# Nanobody design against a Flavobacterium nuclear transport factor 2 family protein

The surface this nanobody covers is made up of a helical stretch, several strands and nearby loops, with a mix of aromatic, polar and charged side chains. It belongs to a nuclear transport factor 2 family protein from Flavobacterium, and the sequence may represent a single domain.

Target: MKNIIIVFVLLTSAISTAQDKYPQSQKELKEKIIALDSKAFEMYNTCNLEQFSTFFTEDLEFYHDKAGYSKGLDKLIESMRNYICNDLNKKVLRKPLTNTFKVYPLEGYGAILTGEHEFYMVENNSEKKTGTAKFTHVWLLIDGTWKMSRILSYDHKATE

Starting nanobody: QVQLQESGGGLVQAGGSLRLSCAASGRTNIILAMGWFRQAPGKEREFVTAITWPSGSTNYADSVKGRFTISRDNAKNTAYLQMNSLKPEDTAVYYCAGGGWFFLGNEDWYNYWGQGTQVTVSS

In silico complex, binder last:
């Protein structure tokens, strides 16, 4: 009698999450922050609110020169759902003026991005500029993941 | 989800005053700004003024600064437009609008609109 022992080999794949380290040069920091801005606002421009929310801290603070102050990621996402992403026939686009972008290190733990951007409304395949604004974003490197913790939106100018 | 109802329009002599009201009903907690727009015969609709709900910040078109005042009553979910020193050029249908907080002077950023109320200023 030959006993056949079937050894079940459990293959475990280690799922590693890539963790960002703080960039070692100003050039690398600037490239990283501009890439993060581009990725976050691609989610904004496509109304992918689930993915958009992953770019922010839960306790983010929002300062708007016309609408005032709010605290909490939930309030930001609610406002986007109600006012930005509420109409399939009317799309809001944010377009950065990347030649205005400045990146300042928060040595070892974050960065400040300042710049200007434009907003457009797309309706009936017609794109219309609706205004311009200045912004300041505070990005933090938290446990290997970059998250925006402060949104300052100011000098809003509507297109006439 | 949100309904807006204007009231207070009418006929007034030049130099006179009117007060418009805009009452919001339904899911009013989603209104972050209330604005007034107007449309004169043969003209495009234009921004008059807006107020934000969280901060109470106001914005005025240049043509109405110093003559018009927007205010709000949070308990009644109502915005008011006090119009003083009225001119024949102020003759228009006045629309109340409710919406977001990005570009208060641009009508494309308002999601909810009233039916309008006529204001006529005789010379």
């Amino acid at each position: 009698m030959k006993n056949i022992i079937i050894v079940f080999v459990l293959l475990t794949s280690a799922i590693s999450t890539a963790q960002d380290k703080y960039p070692q040069s100003q050039k690398e920091l600037k490239e990283k922050i501009i890439a993060l801005d581009s990725k976050a606002f691609e989610m904004y421009n496509t109304c992918n609110l689930e993915q958009f929310s992953t770019f922010f801290t839960e306790d983010l603070e929002f300062y708007h020169d016309k609408a005032g102050y709010s605290k909490g990621l939930d309030k930001l996402i609610e406002s986007m759902r109600n006012y930005i992403c509420n109409d399939l026939n009317k799309k809001v686009l944010r377009k950065p003026l990347t030649n205005t972008f400045k990146v300042y290190p928060l040595e070892g733990y974050g960065a400040i991005l300042t710049g200007e951007h434009e907003f457009y409304m797309v309706e009936n395949n017609s794109e219309k500029k609706t205004g311009t604004a200045k912004f300041t974003h505070v990005w933090l490197l938290i446990d290997g993941t970059w998250k925006m913790s402060r949104i300052l939106s100011y000098d809003h100018k509507a297109t006439e | 989800q949100v309904q807006l109802q204007e009231s207070g329009g009418g006929l007034v002599q030049a130099g006179g005053s009117l007060r418009l009201s805009c009452a919001a009903s339904g899911r009013t907690n989603i209104i972050l700004a209330m604005g007034w727009f107007r449309q004169a015969p043969g003209k495009e609709r234009e921004f008059v003024t807006a107020i934000t709900w969280p901060s109470g910040s106001t914005n005025y078109a240049d043509s109405v600064k110093g003559r018009f005042t927007i205010s709000r009553d949070n308990a009644k979910n109502t915005a008011y437009l006090q119009m003083n020193s009225l001119k024949p050029e102020d003759t228009a249908v006045y629309y109340c609008a409710g919406g977001g907080w990005f570009f208060l002077g641009n009508e494309d950023w308002y999601n909810y609109w009233g039916q309008g109320t006529q204001v006529t200023v005789s010379s």

Structures and outcomes here are computed, so every statement about binding is a prediction from a modeled interface. Each step changes the parent, the best design so far, which is replaced only when a variant improves on it. Changed residues belong to the binder, and the residues they contact belong to the target. Numbering is sequential along each chain and follows no antibody scheme.

Step 1. Ile30Val shortens a CDR1 side chain, and Phe103Ser removes a CDR3 ring. Neither old residue has known contacts, since the starting design has no reliable placement on the target. The pair is disfavored by the calculation. The variant cannot be placed either, so contacts offer no explanation.

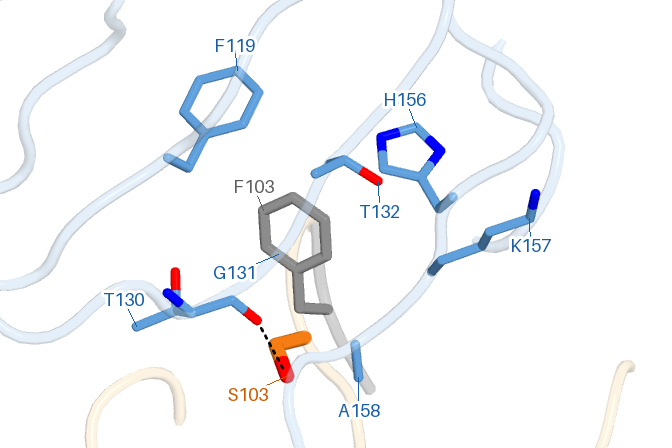
Phe103Ser near target Phe119, Thr130 and His156, with the old side chain gray, the new one orange and target residues blue. Each close-up shows one of several predicted models, with close polar atoms joined by dashes; the text follows the consensus of the predictions, so the two can differ.

Step 2. Leu32Asp in CDR1 comes with Gly98Leu in CDR3, again with no earlier contacts to go on. This variant is expected to be a much stronger binder and becomes the parent. A defined pose appears, in which Asp32 hydrogen-bonds to Tyr83 and rests against it, while Leu98 grazes the same residue. A polar partner and a nonpolar neighbor plausibly suit tyrosine's hydroxyl and ring, though neither change is tested alone.

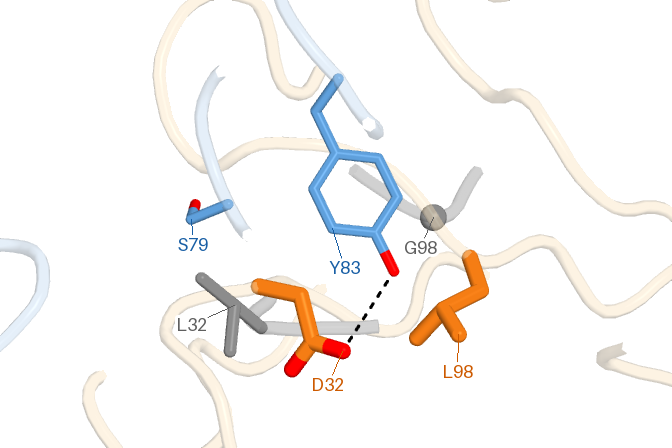
Leu32Asp and Gly98Leu with target Ser79 and Tyr83.

Step 3. Leu98Trp and Asn111Gly both alter CDR3. Leu98 brushes Tyr83, while Asn111 lies against it and hydrogen-bonds to Asn86 and the Asn82 backbone. The calculation strongly disfavors the pair. No dependable pose remains, perhaps because tryptophan crowds the site or because glycine cannot supply the amide's bonds.

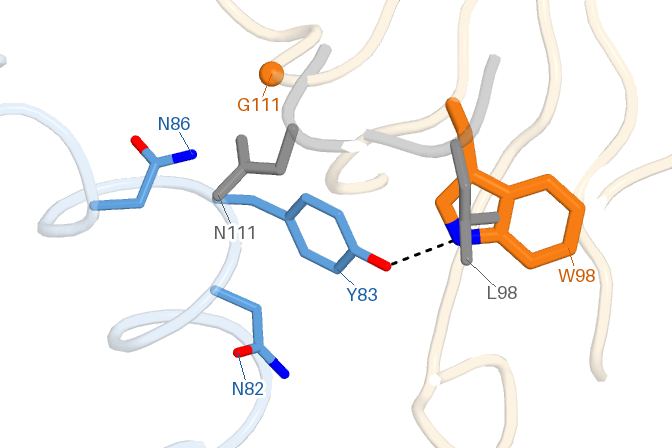
Asn111Gly and Leu98Trp with target Asn82, Tyr83 and Asn86.

Step 4. Ile30Tyr enlarges a residue touching Glu78, Ser79 and Tyr83. Trp101Leu shrinks a CDR3 residue that covers Phe62, His64 and Ala67 and hydrogen-bonds to His64. A far weaker binder is expected. The model no longer settles on a placement. Leucine lacks the indole's broad face and donor, which may matter, although the added tyrosine could also interfere.

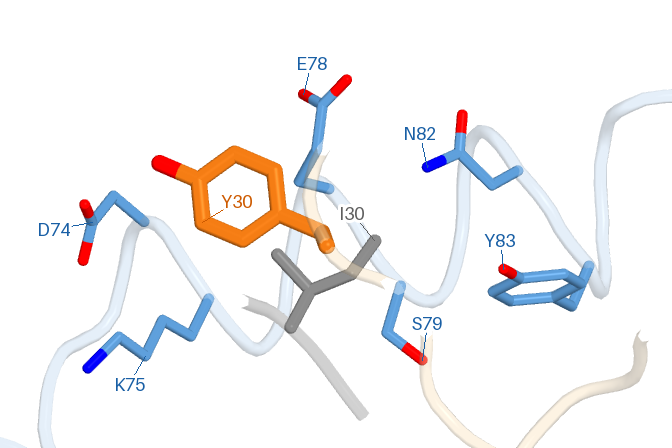
Ile30Tyr with target Glu78, Ser79 and Tyr83.

Step 5. Ile31Phe and Asp32Phe put adjacent rings in CDR1. Ile31 touches Phe62 and Ser70 and bonds through its backbone to Ser79, and Asp32 bonds to Tyr83. The variant is disfavored by the calculation. In a shifted pose, Phe31 reaches Phe62, Ala67, Tyr69 and Ser70, and Phe32 still lies on Tyr83, but both hydrogen bonds are gone. The added nonpolar contact apparently does not compensate.

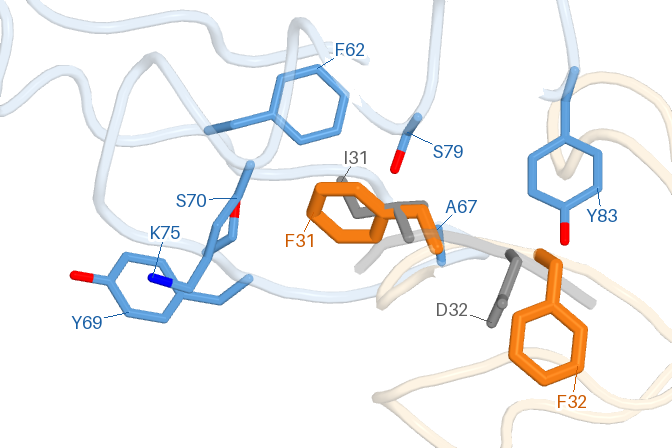
Ile31Phe and Asp32Phe with target Phe62, Tyr69, Ser79 and Tyr83.

Step 6. Phe102Glu is a single change to a CDR3 residue resting on Ile84. It is strongly favored by the calculation and is carried forward. Glu102 hydrogen-bonds to His64 and His156, probably because a carboxylate can accept bonds from histidines as a phenyl ring cannot. Its binder neighbors also adjust: Trp101 picks up Ile84, and Phe103 trades Val92 and Met121 for Phe119 and Gly131.

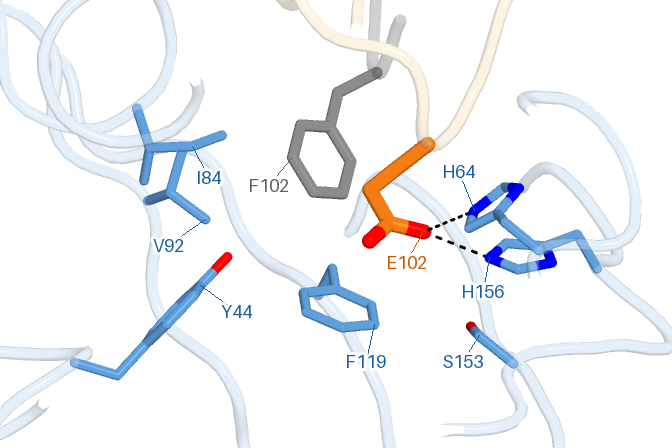
Phe102Glu with target His64, Ile84, Phe119 and His156.

Step 7. Pro54Phe replaces a CDR2 residue in faint contact with Ala67 and Tyr69. Asn111Leu replaces the amide that now bonds to Asn86 and the Tyr83 backbone. The result is expected to bind much more weakly, and it has no trustworthy pose. Leucine, like glycine earlier, cannot make those side-chain bonds, though losing proline may also reshape CDR2.

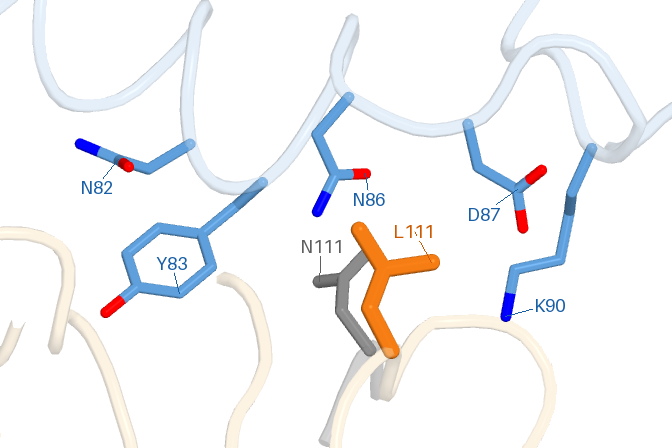
Asn111Leu laid onto the parent's pose, with target Asn82, Tyr83 and Asn86.

Step 8. Glu102Val replaces the partner of His64 and His156. Phe103Leu replaces a ring lying across Phe119, Thr130 to Thr132 and His156 to Ala158. Together they are heavily disfavored by the calculation. Val102 only skims His64, and Leu103 keeps just Thr130 and His156. Lost hydrogen bonds and reduced coverage could both contribute.

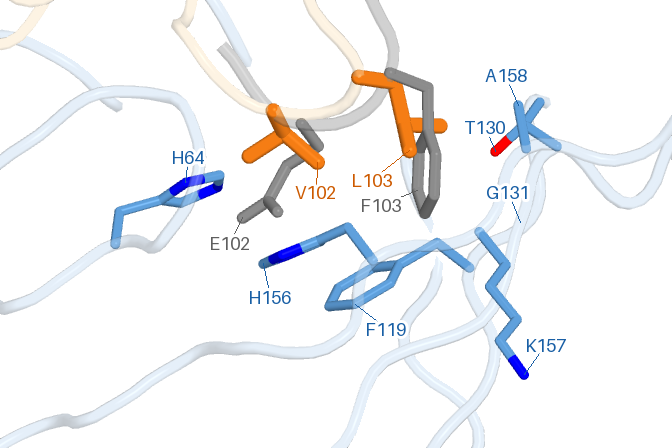
Phe103Leu and Glu102Val with target His64, Phe119, Thr130 and His156.

Step 9. Pro54Ser and Gly99Ser change residues with only glancing contacts, Pro54 with Ala67 and Tyr69, and Gly99 in CDR3 with Tyr83. The calculation disfavors this by a wide margin. The pose moves, leaving Ser54 just touching Lys75 and Ser99 just touching Tyr83, while binder Ile30 loses its packing on the helix. Proline and glycine may matter here mainly for loop shape.

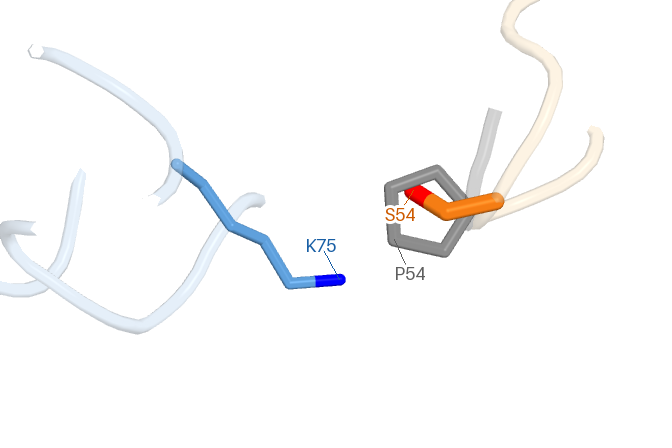
Pro54Ser beside target Lys75, with the parent laid onto the new pose.

Step 10. Thr52Ile replaces a CDR2 residue that touches Lys66 and Ala67 and bonds to the Lys66 backbone. Leu98Ile moves the branch point of a side chain now resting on Tyr83. A much weaker binder is expected. Ile52 retains only Ala67, Ile98 still meets Tyr83, and binder Ile30 again loses its helix packing. The missing hydroxyl is a plausible cause, but it is not isolated.

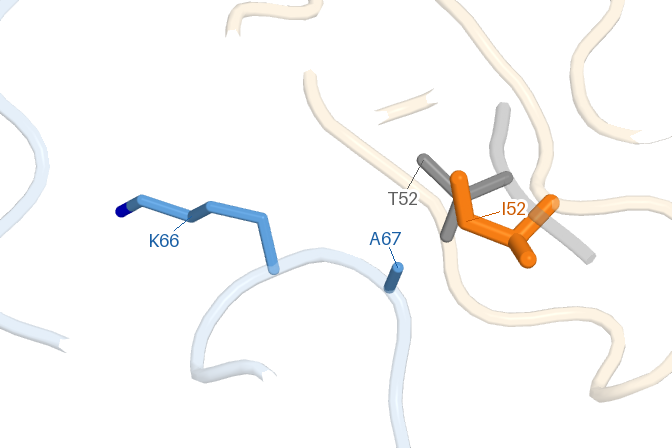
Thr52Ile with target Lys66 and Ala67.

Step 11. Asn29Gln lengthens a CDR1 residue at the edge of Lys75, and Gly99Phe puts a ring where glycine grazes Tyr83. The calculation comes out strongly against the pair, and no reliable placement is found. As with serine, position 99 may not tolerate a side chain.

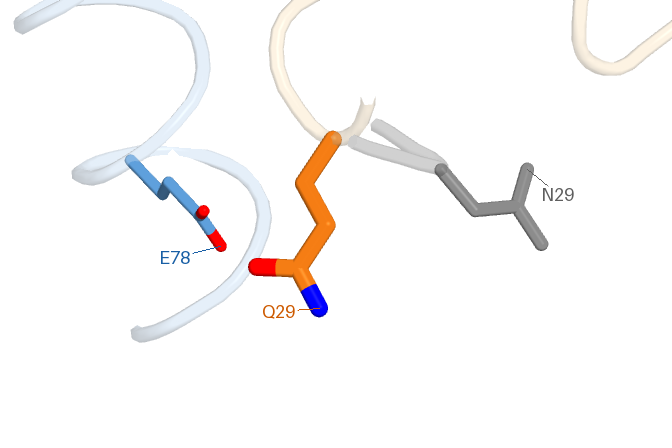
Asn29Gln laid onto the parent's pose, near target Glu78.

Step 12. Ile30His changes a residue spanning Glu78, Ser79, Asn82 and Tyr83, and Tyr112Gly removes a CDR3 ring from Tyr83. This design is expected to be a far weaker binder. His30 packs only against Glu78, with a backbone bond to Tyr83, and Gly112 makes no lasting contact. Binder Ile31 also loses its hold on Phe62, Ser70 and Ser79. Thinner packing along the helix is the likely cost.

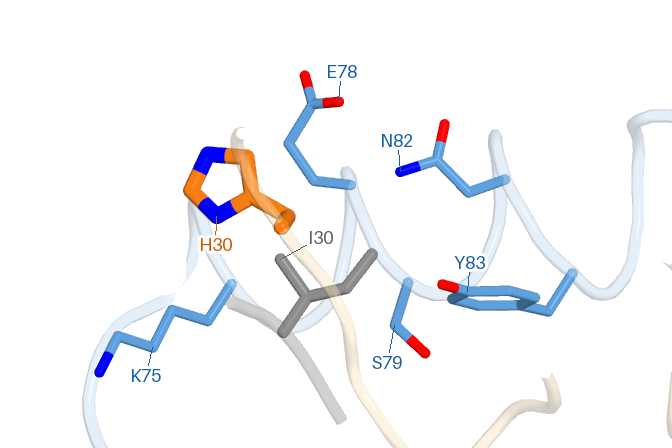
Ile30His with target Glu78, Ser79, Asn82 and Tyr83.

Step 13. Gly99Asp adds a charge beside Tyr83. Asp108Val removes one from CDR3, where Asp108 forms a salt bridge with Lys128, bonds through its backbone to Lys90, touches Met121 and sits near the like-charged Glu123. The pair is strongly disfavored by the calculation, and the pose becomes uncertain. Any relief from repulsion seems outweighed by losing the salt bridge, the glycine or both.

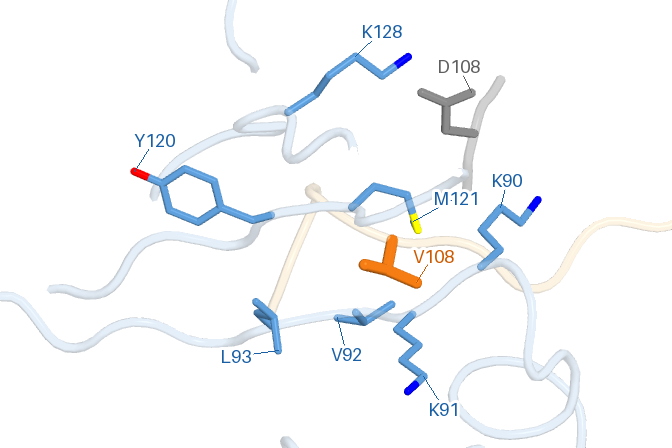
Asp108Val laid onto the parent's pose, with target Lys90, Met121 and Lys128.

Step 14. Ser57Val in CDR2 and Asn106Thr in CDR3 change residues in light contact with Lys66 and Thr130, respectively. The variant is expected to be a stronger binder, and both changes enter the parent. Val57 settles against Ala67, while Thr106 only brushes Thr130 and Ala158. Binder Ser55 moves its backbone partner from Ala67 to Tyr69, and binder Ile31 exchanges Phe62 for packing on Lys75 and Ser79. The small nonpolar contact at Val57 may help, though the credit cannot be divided.

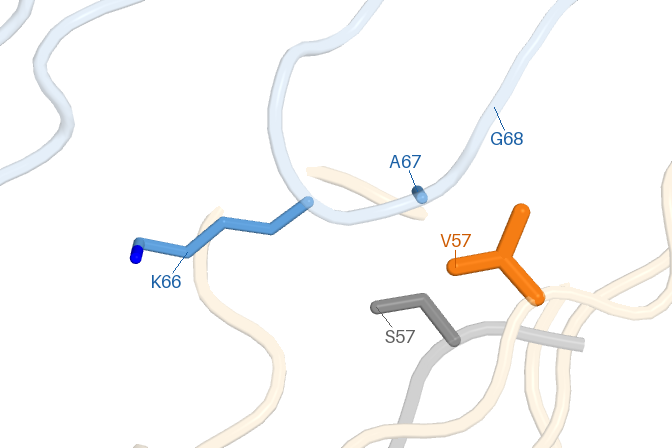
Ser57Val with target Lys66, Ala67 and Gly68.

Step 15. Ser55Thr adds a methyl to the CDR2 residue bonded to the Tyr69 backbone, and Gly100Ser changes a CDR3 glycine that skims Tyr83. A weaker binder is expected. Thr55 bonds to the Ala67 backbone instead, and Ser100 presses on Tyr83. Binder Ile31 loses Ser70, Lys75 and its bond to Ser79, suggesting that even small additions can unseat a neighboring loop.

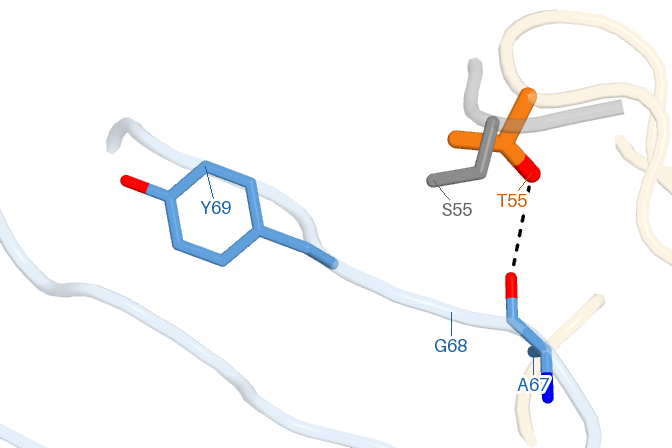
Ser55Thr with target Ala67, Gly68 and Tyr69.

Step 16. Phe103Leu replaces the ring covering Phe119, Gly131, Thr132 and His156 to Ala158. Asp108Glu lengthens the acid paired with Lys128. The calculation strongly disfavors the combination. Leu103 touches only Thr130, and Glu108 keeps the backbone bond to Lys90 but loses the salt bridge. Preserving hydrophobicity and charge is apparently not enough when shape and reach change.

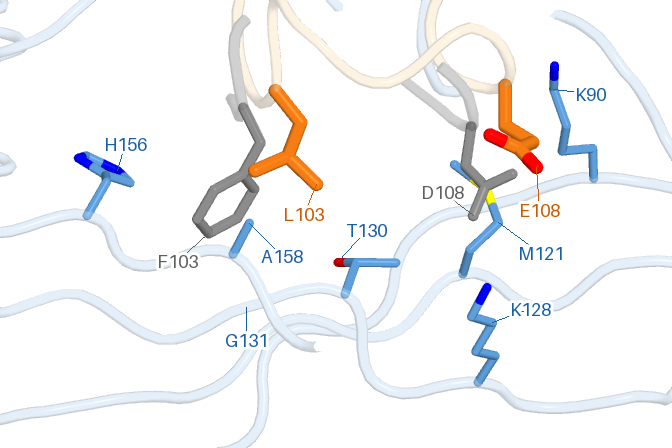
Phe103Leu and Asp108Glu with target Lys90, Lys128, Thr130 and His156.

Step 17. Gly100Asp places an acid where glycine skims Tyr83, and Phe103Leu replaces the same ring over Phe119 and His156. The variant is expected to be a much weaker binder, and it cannot be placed with confidence. Leucine again offers less surface, and aspartate may crowd the loop or bury an unpaired charge.

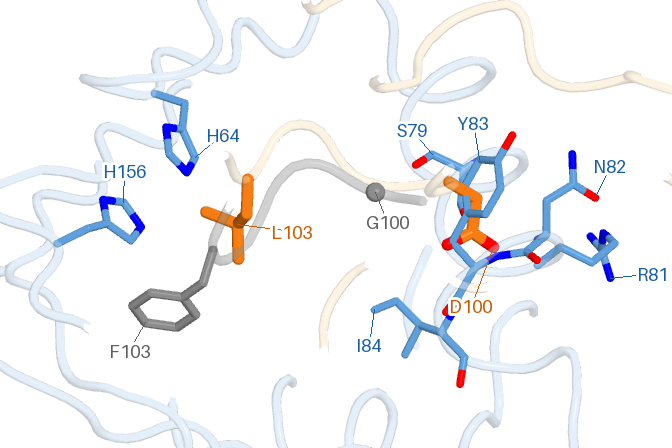
Phe103Leu and Gly100Asp laid onto the parent's pose, with target His64, Tyr83 and His156.

The best design is the one from step 14, carrying Leu32Asp, Ser57Val, Gly98Leu, Phe102Glu and Asn106Thr. It has a confidently modeled interface and is expected to be a far stronger binder than the start.

Final nanobody: QVQLQESGGGLVQAGGSLRLSCAASGRTNIIDAMGWFRQAPGKEREFVTAITWPSGVTNYADSVKGRFTISRDNAKNTAYLQMNSLKPEDTAVYYCALGGWEFLGTEDWYNYWGQGTQVTVSS

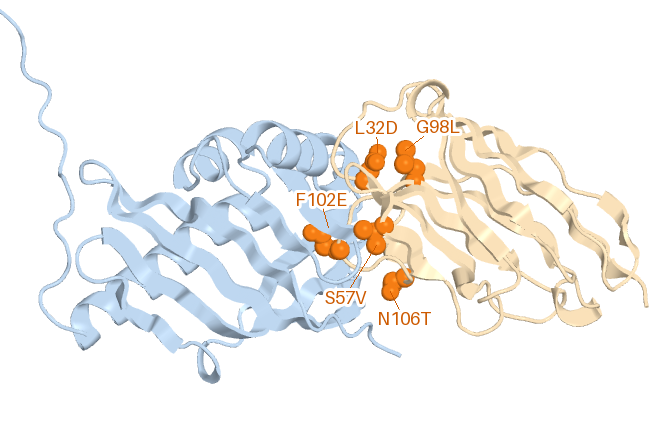
The whole final complex, with the target pale blue, the binder pale orange and side chains that differ from the start as orange spheres.

The predictions favor a binder that surrounds target Tyr83 with both polar and nonpolar partners. Asp32 bonds to it, Leu98 and Tyr112 pack against it, and Asn111 bonds to its backbone and to Asn86. Ile30 and Ile31 add aliphatic contact along the helix.

Broad aromatic side chains are favored in CDR3: Trp101 over target Phe62, His64 and Ala67 to Tyr69, and Phe103 over Phe119 and His156 to Ala158. Binder Trp109, never varied, covers Ile84, Val92, Phe119 and Met121. Glutamate at binder position 102, near the histidines, is the only change shown to help on its own, although the final model shows it packing on Phe119 with only a backbone bond to His64. Aspartate at 108 has the reach for target Lys128. In CDR2, the small hydroxyl residues Thr52 and Ser55 meet exposed target backbone, with Val57 against Ala67.

The predictions argue against shrinking Trp101 or Phe103, adding rings to CDR1, removing the polar groups at 52, 102, 108 or 111, and replacing Pro54, Gly99 or Gly100 despite their light contacts. These cautions come from paired changes, so each is less certain for any one position.